Designing a minibinder for an antitoxin domain from Virgisporangium

A tyrosine projected from a helix at the binding site, with an aspartate and small nonpolar side chains nearby and several arginines beyond. The target was an antitoxin Xre/MbcA/ParS-like toxin-binding domain-containing protein from Virgisporangium, possibly just one domain of it. Nothing here was measured: structures and outcomes alike were predicted.

Target: MTLLGEPGAATTEQPALTAVRDECVAALGTDLVAYLLGAGSVSDLRTWRMGEALATRAGELRLRAAHAVLSQFKDTEHARAWLRRPNADLDGQPPASALRVATTWRGVVPVIEAAELPT

Starting binder: MLEKELKKRVEELEKETGKKLKFDWFLFPEKDKKGKKKYSFGINIRVKKDDGSWEEVGPLLIRVDKDKENFEKIILKNYKIFLFKVLIKLLN

Modelled complex:
Amino acid sequence: MTLLGEPGAATTEQPALTAVRDECVAALGTDLVAYLLGAGSVSDLRTWRMGEALATRAGELRLRAAHAVLSQFKDTEHARAWLRRPNADLDGQPPASALRVATTWRGVVPVIEAAELPT
Amino acid sequence: MLEKELKKRVEELEKETGKKLKFDWFLFPEKDKKGKKKYSFGINIRVKKDDGSWEEVGPLLIRVDKDKENFEKIILKNYKIFLFKVLIKLLN
């Protein structure tokens, strides 16, 4: 999978953002996806608009990074657990929290790379 | 503890509705822009459909002050309201 902003401007077609969103929500749940996209408090989807978050560069980067993380795990329970767990390679932050504060490619790359490590 | 209360109430909801449910949750310590300590609490509840797949019946995401007395009571109060909404959805 190719993330936005990679050098060399590959002509490889990326999955549609709506398909990526649906896969992430199915695997991680709306609560965790809303969290990593920056939501403060959401009692249901009607009160917070995920589409507005995804219309931003930061939101798209965060979602595509989460999707790349999912590809490193064979089952979604392990992926969700990994995203929640404090991670030494991320200064003790849960990877989901590291994604939530990322606004650029440089911010998301460390999370993607941590997911690729064997352990 | 919080996980036991979350599980207990989902199990009660299963008995009340006759539906198979599961849930996932998180609680992350954070700081806001002013440096104030917070928790972000999230939970999703899914119901098992007749075809064996799971459908999300609602997320809850809230932020509570970490230093506030009874932050767990605040979480559980919001969870109670949320579960009532889930119950209504499951009965329809």
């Amino acid at each position: 999978m190719t993330l936005l902003g990679e050098p060399g401007a590959a002509t490889t077609e990326q999955p549609a953002l709506t398909a990526v969103r649906d896969e992430c929500v199915a695997a991680l749940g709306t609560d965790l996806v809303a969290y990593l996209l920056g939501a403060g408090s959401v009692s249901d989807l009607r009160t917070w608009r995920m589409g507005e978050a995804l219309a931003t560069r930061a939101g798209e980067l965060r979602l595509r990074a989460a999707h790349a993380v999912l590809s490193q795990f064979k089952d979604t329970e392990h992926a969700r657990a990994w995203l929640r767990r404090p991670n030494a390679d991320l200064d003790g932050q849960p990877p989901a929290s590291a994604l939530r504060v990322a606004t650029t490619w440089r911010g998301v790359v460390p999370v993607i790379e941590a997911a690729e490590l064997p352990t | 503890m919080l996980e036991k209360e979350l599980k207990k109430r989902v199990e009660e909801l299963e008995k009340e509705t006759g539906k198979k449910l599961k849930f996932d949750w998180f609680l992350f310590p954070e700081k806001d822009k002013k440096g104030k300590k917070k928790y972000s609490f999230g939970i999703n509840i899914r119901v098992k459909k007749d075809d064996g797949s799971w459908e999300e019946v609602g997320p809850l995401l809230i932020r509570v002050d970490k230093d506030k007395e009874n932050f767990e009571k605040i979480i559980l109060k919001n969870y109670k309201i949320f579960l009532f909404k889930v119950l209504i959805k499951l009965l329809n």

The 92-residue binder met the target through three strands, with its F26, F28, E30, S40 and L61 all touching that tyrosine, the target's Y35. Each mutant was built on, and compared with, the best design so far, called the incumbent. Edit positions always refer to the binder.

1. The first mutant changed R to K at position 46 and E to R at position 56. R46, in strand 2, had hydrogen-bonded to the backbone of target A26, and E56, in strand 3, to target T30. Predicted affinity was far lower, with no reliable placement of the binder. Those bonds may have depended on arginine's reach and glutamate's acceptor oxygens.

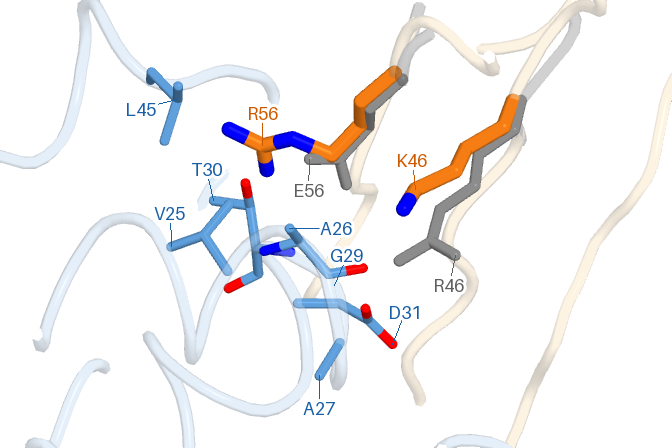
R to K at 46 and E to R at 56, overlaid on the earlier pose with target A26, T30 and D31; old side chains are gray, new ones orange and target residues blue. Only one of the repeated predictions is pictured each time, with dashes for its possible hydrogen bonds; the discussion ignores those that don't recur across predictions.

2. Next came F to E at position 26 and I to N at position 62. F26, in strand 1, had rested against target D31, L32, Y35 and R84, while I62 only grazed target G40 and S41. A large predicted loss followed, and docking became uncertain. A carboxylate probably suited neither the nonpolar patch nor the acidic D31.

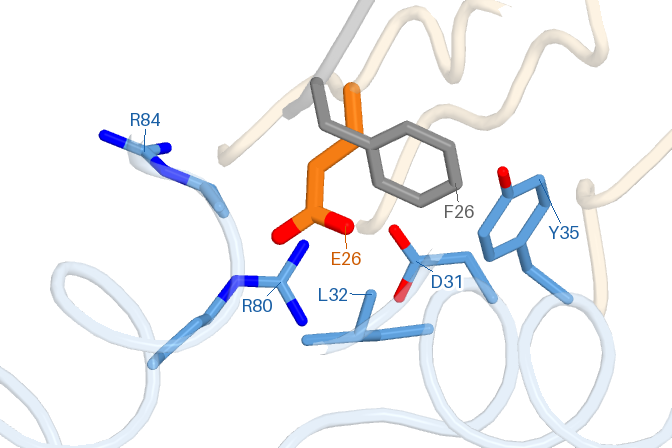
F to E at 26, overlaid on the earlier pose with target D31, L32, Y35 and R84.

3. F to L at position 26 was paired with E to L at position 56, replacing the ring beside target Y35 and the hydrogen-bond partner of target T30. The mutant came out far behind in the prediction, without a dependable pose. Leucine offered no flat face at 26 and no polar group at 56, and either could have mattered.

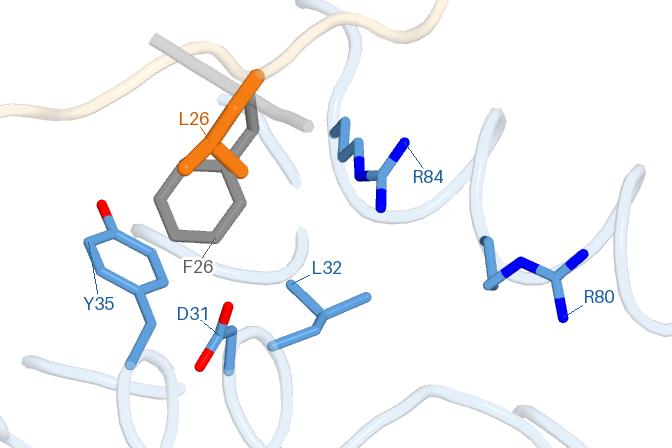
F to L at 26, with target D31, L32, Y35 and R84.

4. The same two contacts were altered by F to I at position 26 and E to F at position 56. Predicted binding was sharply reduced, and no trustworthy complex emerged. Hydrophobicity alone seemed insufficient at this pair of positions.

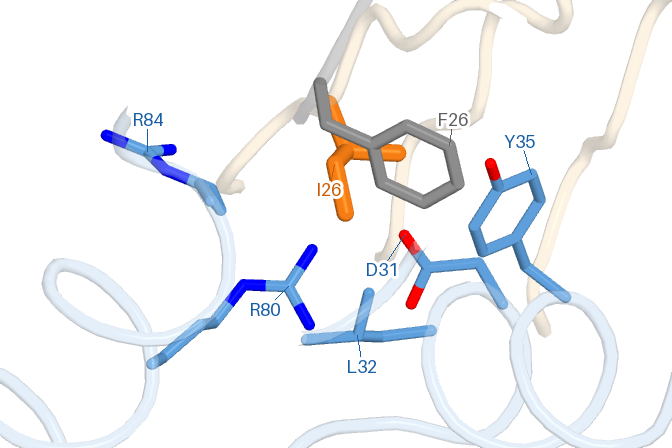
F to I at 26, overlaid on the earlier pose with target L32, Y35 and R84.

5. This mutant changed F to L at position 28 and K to I at position 89. F28, in strand 1, had touched target L32, Y35, R84, P94 and A96, while the helical K89 had no lasting contact. Predicted affinity was higher, and the mutant became the incumbent. L28 kept Y35, R84 and P94, and I89 made no persistent contact. Binder E30 traded Y35 for a salt bridge with target R100, and the backbone of binder P29 bonded to Y35. The smaller side chain may have let the strand resettle, though neither edit was tested alone.

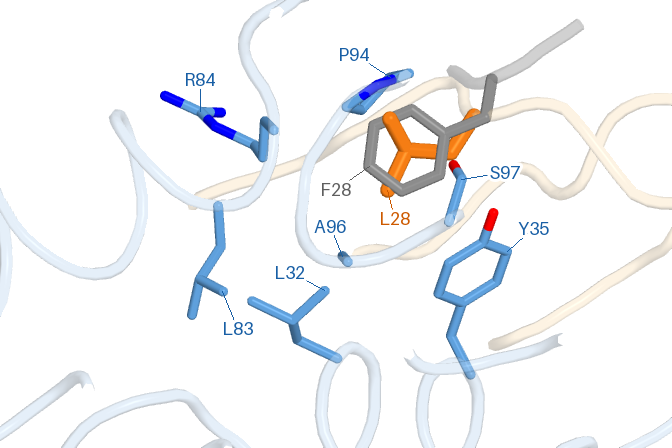
F to L at 28, with target Y35, R84, P94 and A96.

6. E to P at position 30 came with R to D at position 63. E30 had paired with target R100, while R63, in strand 3, lay near that same positive charge and made a backbone hydrogen bond to target S41. The pair was expected to hurt badly, and the pose was unresolved. Proline removed the charge at 30 and may have distorted the strand.

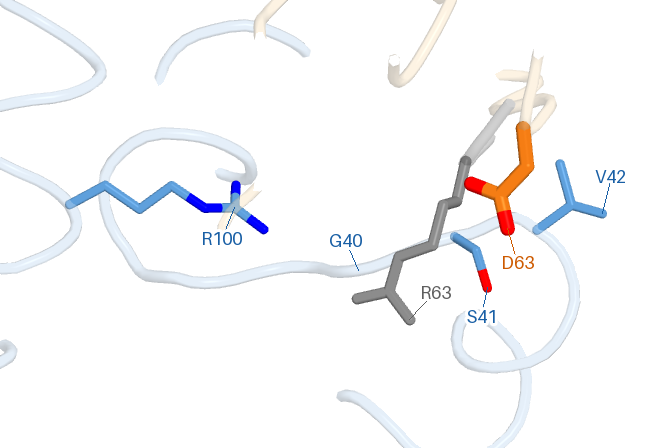
R to D at 63, with target G40, S41 and R100.

7. The edits were M to S at position 1, which had no stable target contact, and P to A at position 59, where the strand 3 proline lay against target T30, D31 and L45. The result was a large predicted gain and a new incumbent. A59 kept those neighbours and added a backbone hydrogen bond with L45, while S1 stayed off the interface. Alanine has the backbone NH that proline lacks, a plausible but unisolated cause.

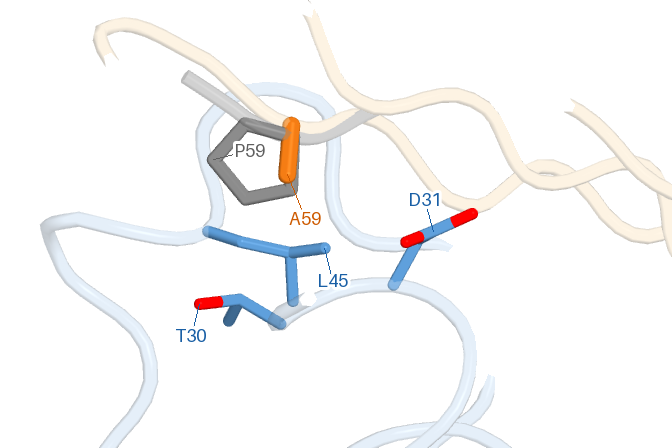
P to A at 59, with target T30, D31 and L45.

8. R to Q at position 46 and E to A at position 56 replaced the partners of target A26 and T30. Predicted binding was greatly reduced. Neither new residue held a contact, and binder D24 and A59 lost their packing against target R80 and D31, respectively. The original polar pair probably helped to seat the sheet.

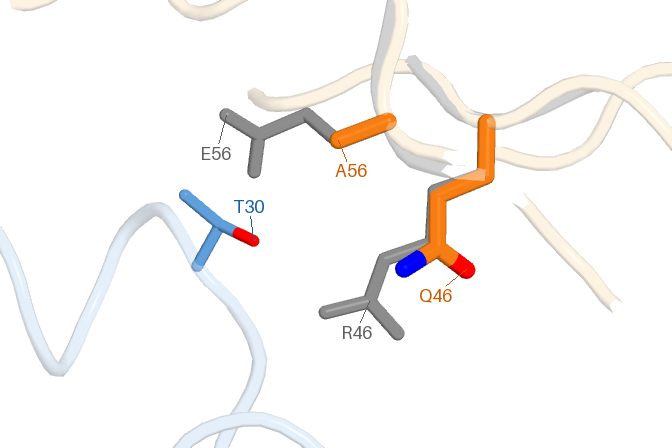
R to Q at 46 and E to A at 56, with target T30 and the old binder overlaid on the new pose.

9. A to W at position 59 was combined with I to D at position 89. A59 had touched target T30, D31 and L45, and I89 by now leaned on the target's R46. Predicted binding was essentially unchanged, so the incumbent stayed. W59 touched T30, D31 and A34 but lost L45 and its backbone bond, and D89 made no lasting contact. New interactions, including a salt bridge from binder K22 to target E77, may have compensated.

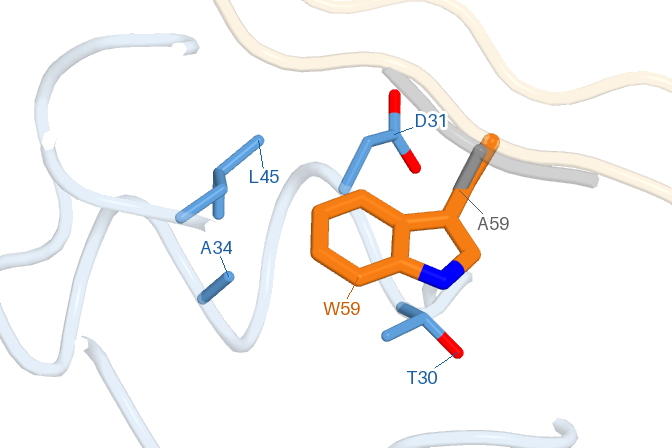
A to W at 59, with target T30, D31, A34 and L45.

10. Here the edits were L to D at position 28 and E to S at position 30. L28 had nestled against target Y35, R84 and P94, and E30 had paired with target R100. Predicted affinity was much lower, with no credible pose. Losing both nonpolar packing and a salt bridge was the likely cost.

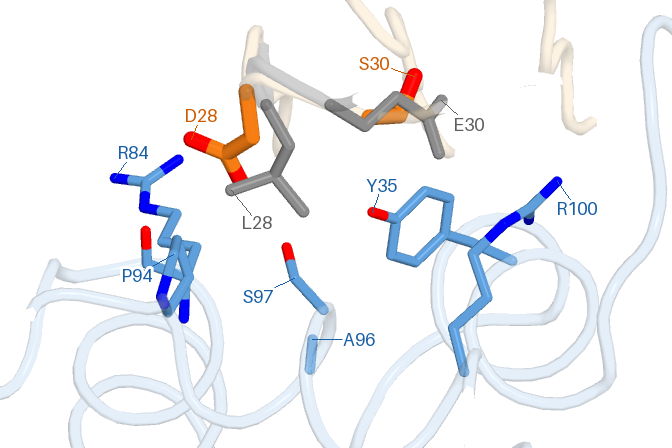
L to D at 28 and E to S at 30, overlaid on the earlier pose with target Y35, P94 and R100.

11. L to I at position 28, beside target Y35, accompanied A to E at position 59, beside target D31 and L45. The mutant fell far behind in the prediction and bound in a different modelled pose. I28 touched target R64, while E59 bonded to the backbone of target M1 and L3 and paired with target R57. Repulsion from D31 may have disfavored the original arrangement.

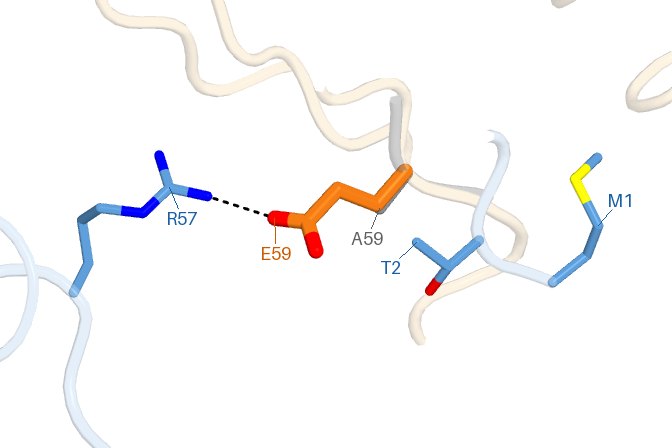
A to E at 59, with target M1, T2 and R57 and the old binder overlaid on the new pose.

12. G to K at position 42 was tried with L to V at position 60. G42, in strand 2, had just brushed target D31, and L60 had touched target S43. A heavy predicted loss resulted, leaving the placement in doubt. Despite its complementary charge, lysine perhaps had no room there.

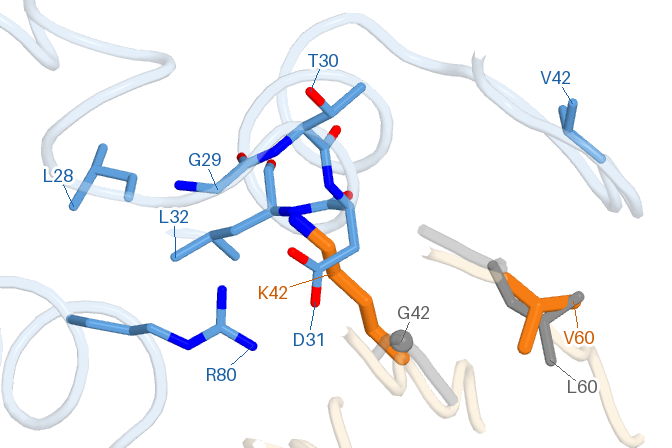
G to K at 42 and L to V at 60, overlaid on the earlier pose with target T30, D31 and V42.

13. This mutant carried G to W at position 42, near target D31, and L to W at position 61. L61, in strand 3, had sat against target A34, Y35 and A39 and shared a backbone hydrogen bond with target V42. Predicted binding was severely reduced, and no convincing complex formed. The bulky indoles probably crowded the interface.

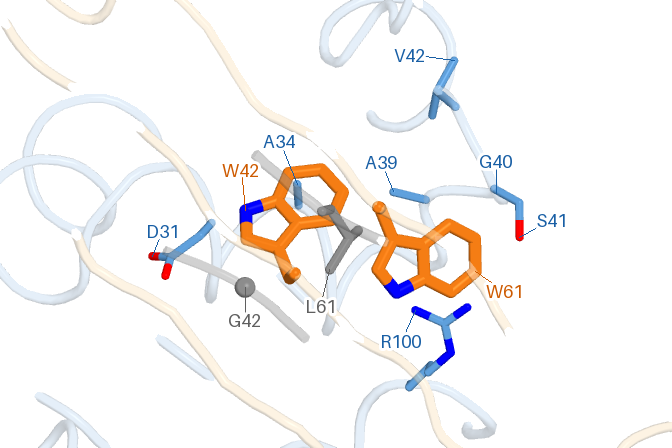
G to W at 42 and L to W at 61, with target D31, A34, A39 and V42.

14. L to Q at position 28 replaced the leucine against target Y35, R84 and P94, and I to Y at position 62 replaced a residue skimming target S41. These edits were expected to hurt greatly, and the pose was uncertain. A polar amide plausibly fitted the tyrosine and proline rings poorly.

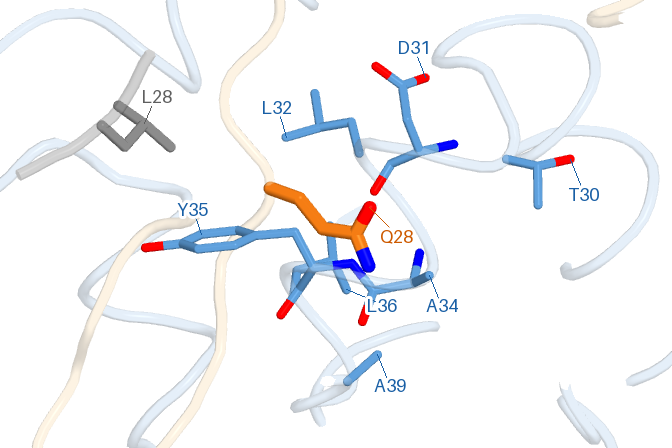
L to Q at 28, overlaid on the earlier pose with target L32, A34 and Y35.

15. L to Q at position 28, by target Y35, returned with P to S at position 29, where proline had no steady contact in the incumbent. Predicted affinity was far lower, without a reliable pose. The shared glutamine was the natural suspect, although serine could also have loosened the backbone.

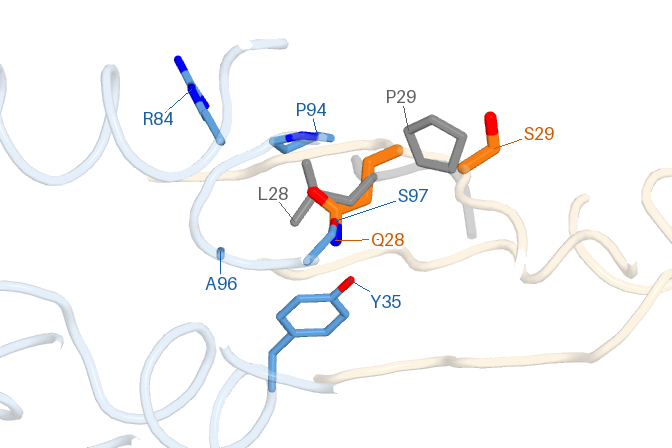
L to Q at 28 and P to S at 29, overlaid on the earlier pose with target Y35, R84 and P94.

16. F to Y at position 23, which had no persistent contact, joined A to E at position 59, next to target T30, D31 and L45. The mutant came out far behind in the prediction, and its pose shifted. Y23 stayed uninvolved, E59 merely grazed target R57, and binder E56, L60 and L61 each lost packing. Both mutants with E59 had moved, suggesting a charge clash with D31.

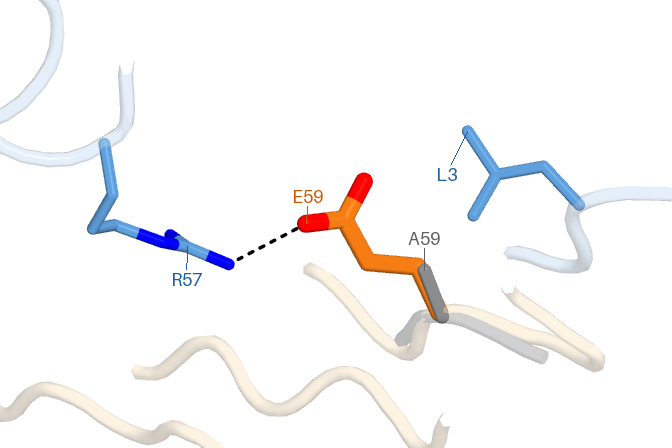
A to E at 59, with target L3 and R57 and the old binder overlaid on the new pose.

17. The edits were D to I at position 24 and R to L at position 63. D24, in strand 1, had formed a salt bridge with target R80, and R63 had touched target G40 and S41 near R100. There was a large predicted loss, and docking was unresolved. Nonpolar side chains probably suited these arginine-flanked sites poorly.

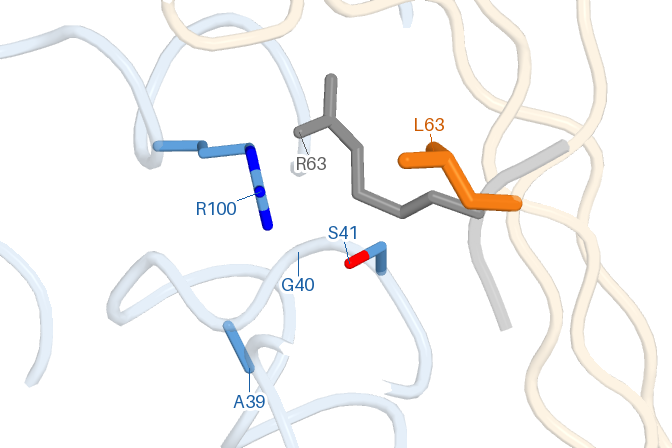
R to L at 63, with target G40, S41 and R100.

18. E to D at position 30 was combined with R to D at position 63. E30 had paired with target R100, and R63 had placed a like charge near it. Predicted binding was improved, making this the incumbent. D30 kept the salt bridge and also packed against R100, while D63 kept the backbone bond to target S41 and added another hydrogen bond to it. Binder P29 engaged target Y35 and P94, and binder K22 paired with target E77. Relief of repulsion plausibly contributed, and the result pointed to proline as the liability in mutant 6.

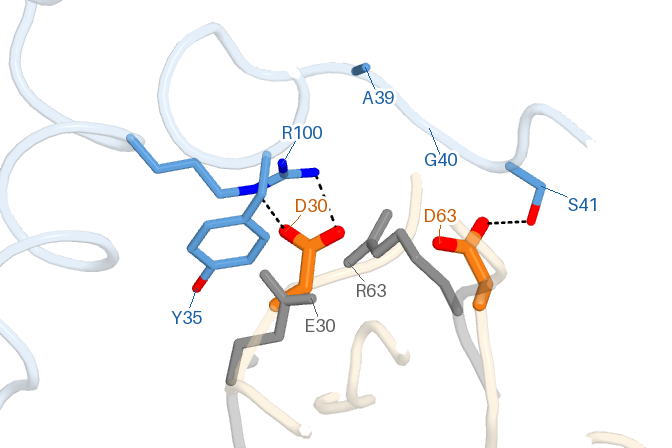
E to D at 30 and R to D at 63, with target Y35, S41 and R100.

19. L to F at position 61 came with I to K at position 89. L61 had touched target A34, Y35, A39 and V42, and I89 the target's R46. Predicted affinity was lower, and the incumbent stood. F61 spread onto target G40, S41 and L45 but left A34, K89 hardly reached R46, and binder D63 lost a hydrogen bond to S41. The ring may have disturbed the local fit, or lysine may have been repelled by the arginine.

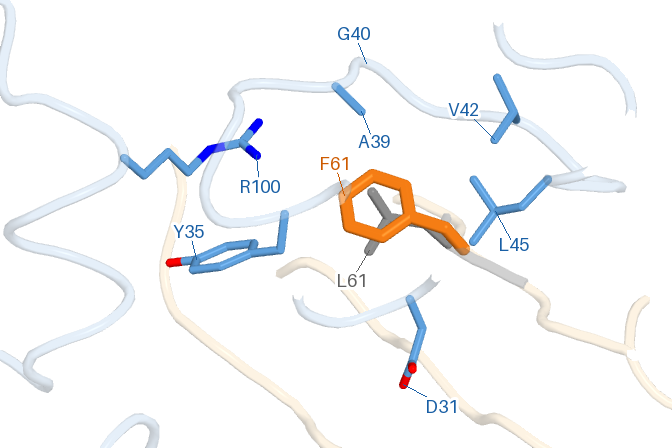
L to F at 61, with target Y35, A39, V42 and L45.

The best design was mutant 18, far ahead of the start in the prediction and with a confidently modelled interface. It carried S1, L28, D30, A59, D63 and I89.

Final binder: SLEKELKKRVEELEKETGKKLKFDWFLLPDKDKKGKKKYSFGINIRVKKDDGSWEEVGALLIDVDKDKENFEKIILKNYKIFLFKVLIILLN

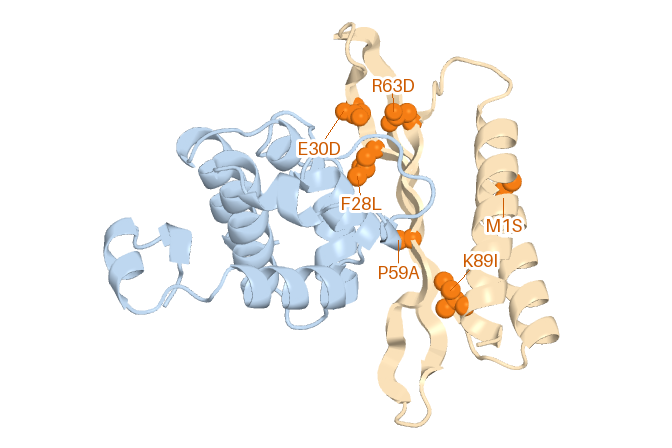
The final complex, with the target pale blue, the binder pale orange and side chains that differ from the start as orange spheres.

Because edits came in pairs, individual preferences remained inferences. The predictions favored nonpolar packing around target Y35, supplied by phenylalanine at binder position 26 and leucines at 28 and 61. They favored acids at 24, facing target R80 and R84, and at 30 and 63, near target R100. Binder R46 and E56 were best kept for their hydrogen bonds to target A26 and T30, and alanine at 59 allowed backbone pairing with target L45, although tryptophan was tolerated. The predictions argued against polar residues at 28, aliphatic or acidic replacements at 26, proline at 30, glutamate at 59, and added bulk at 42 or 61.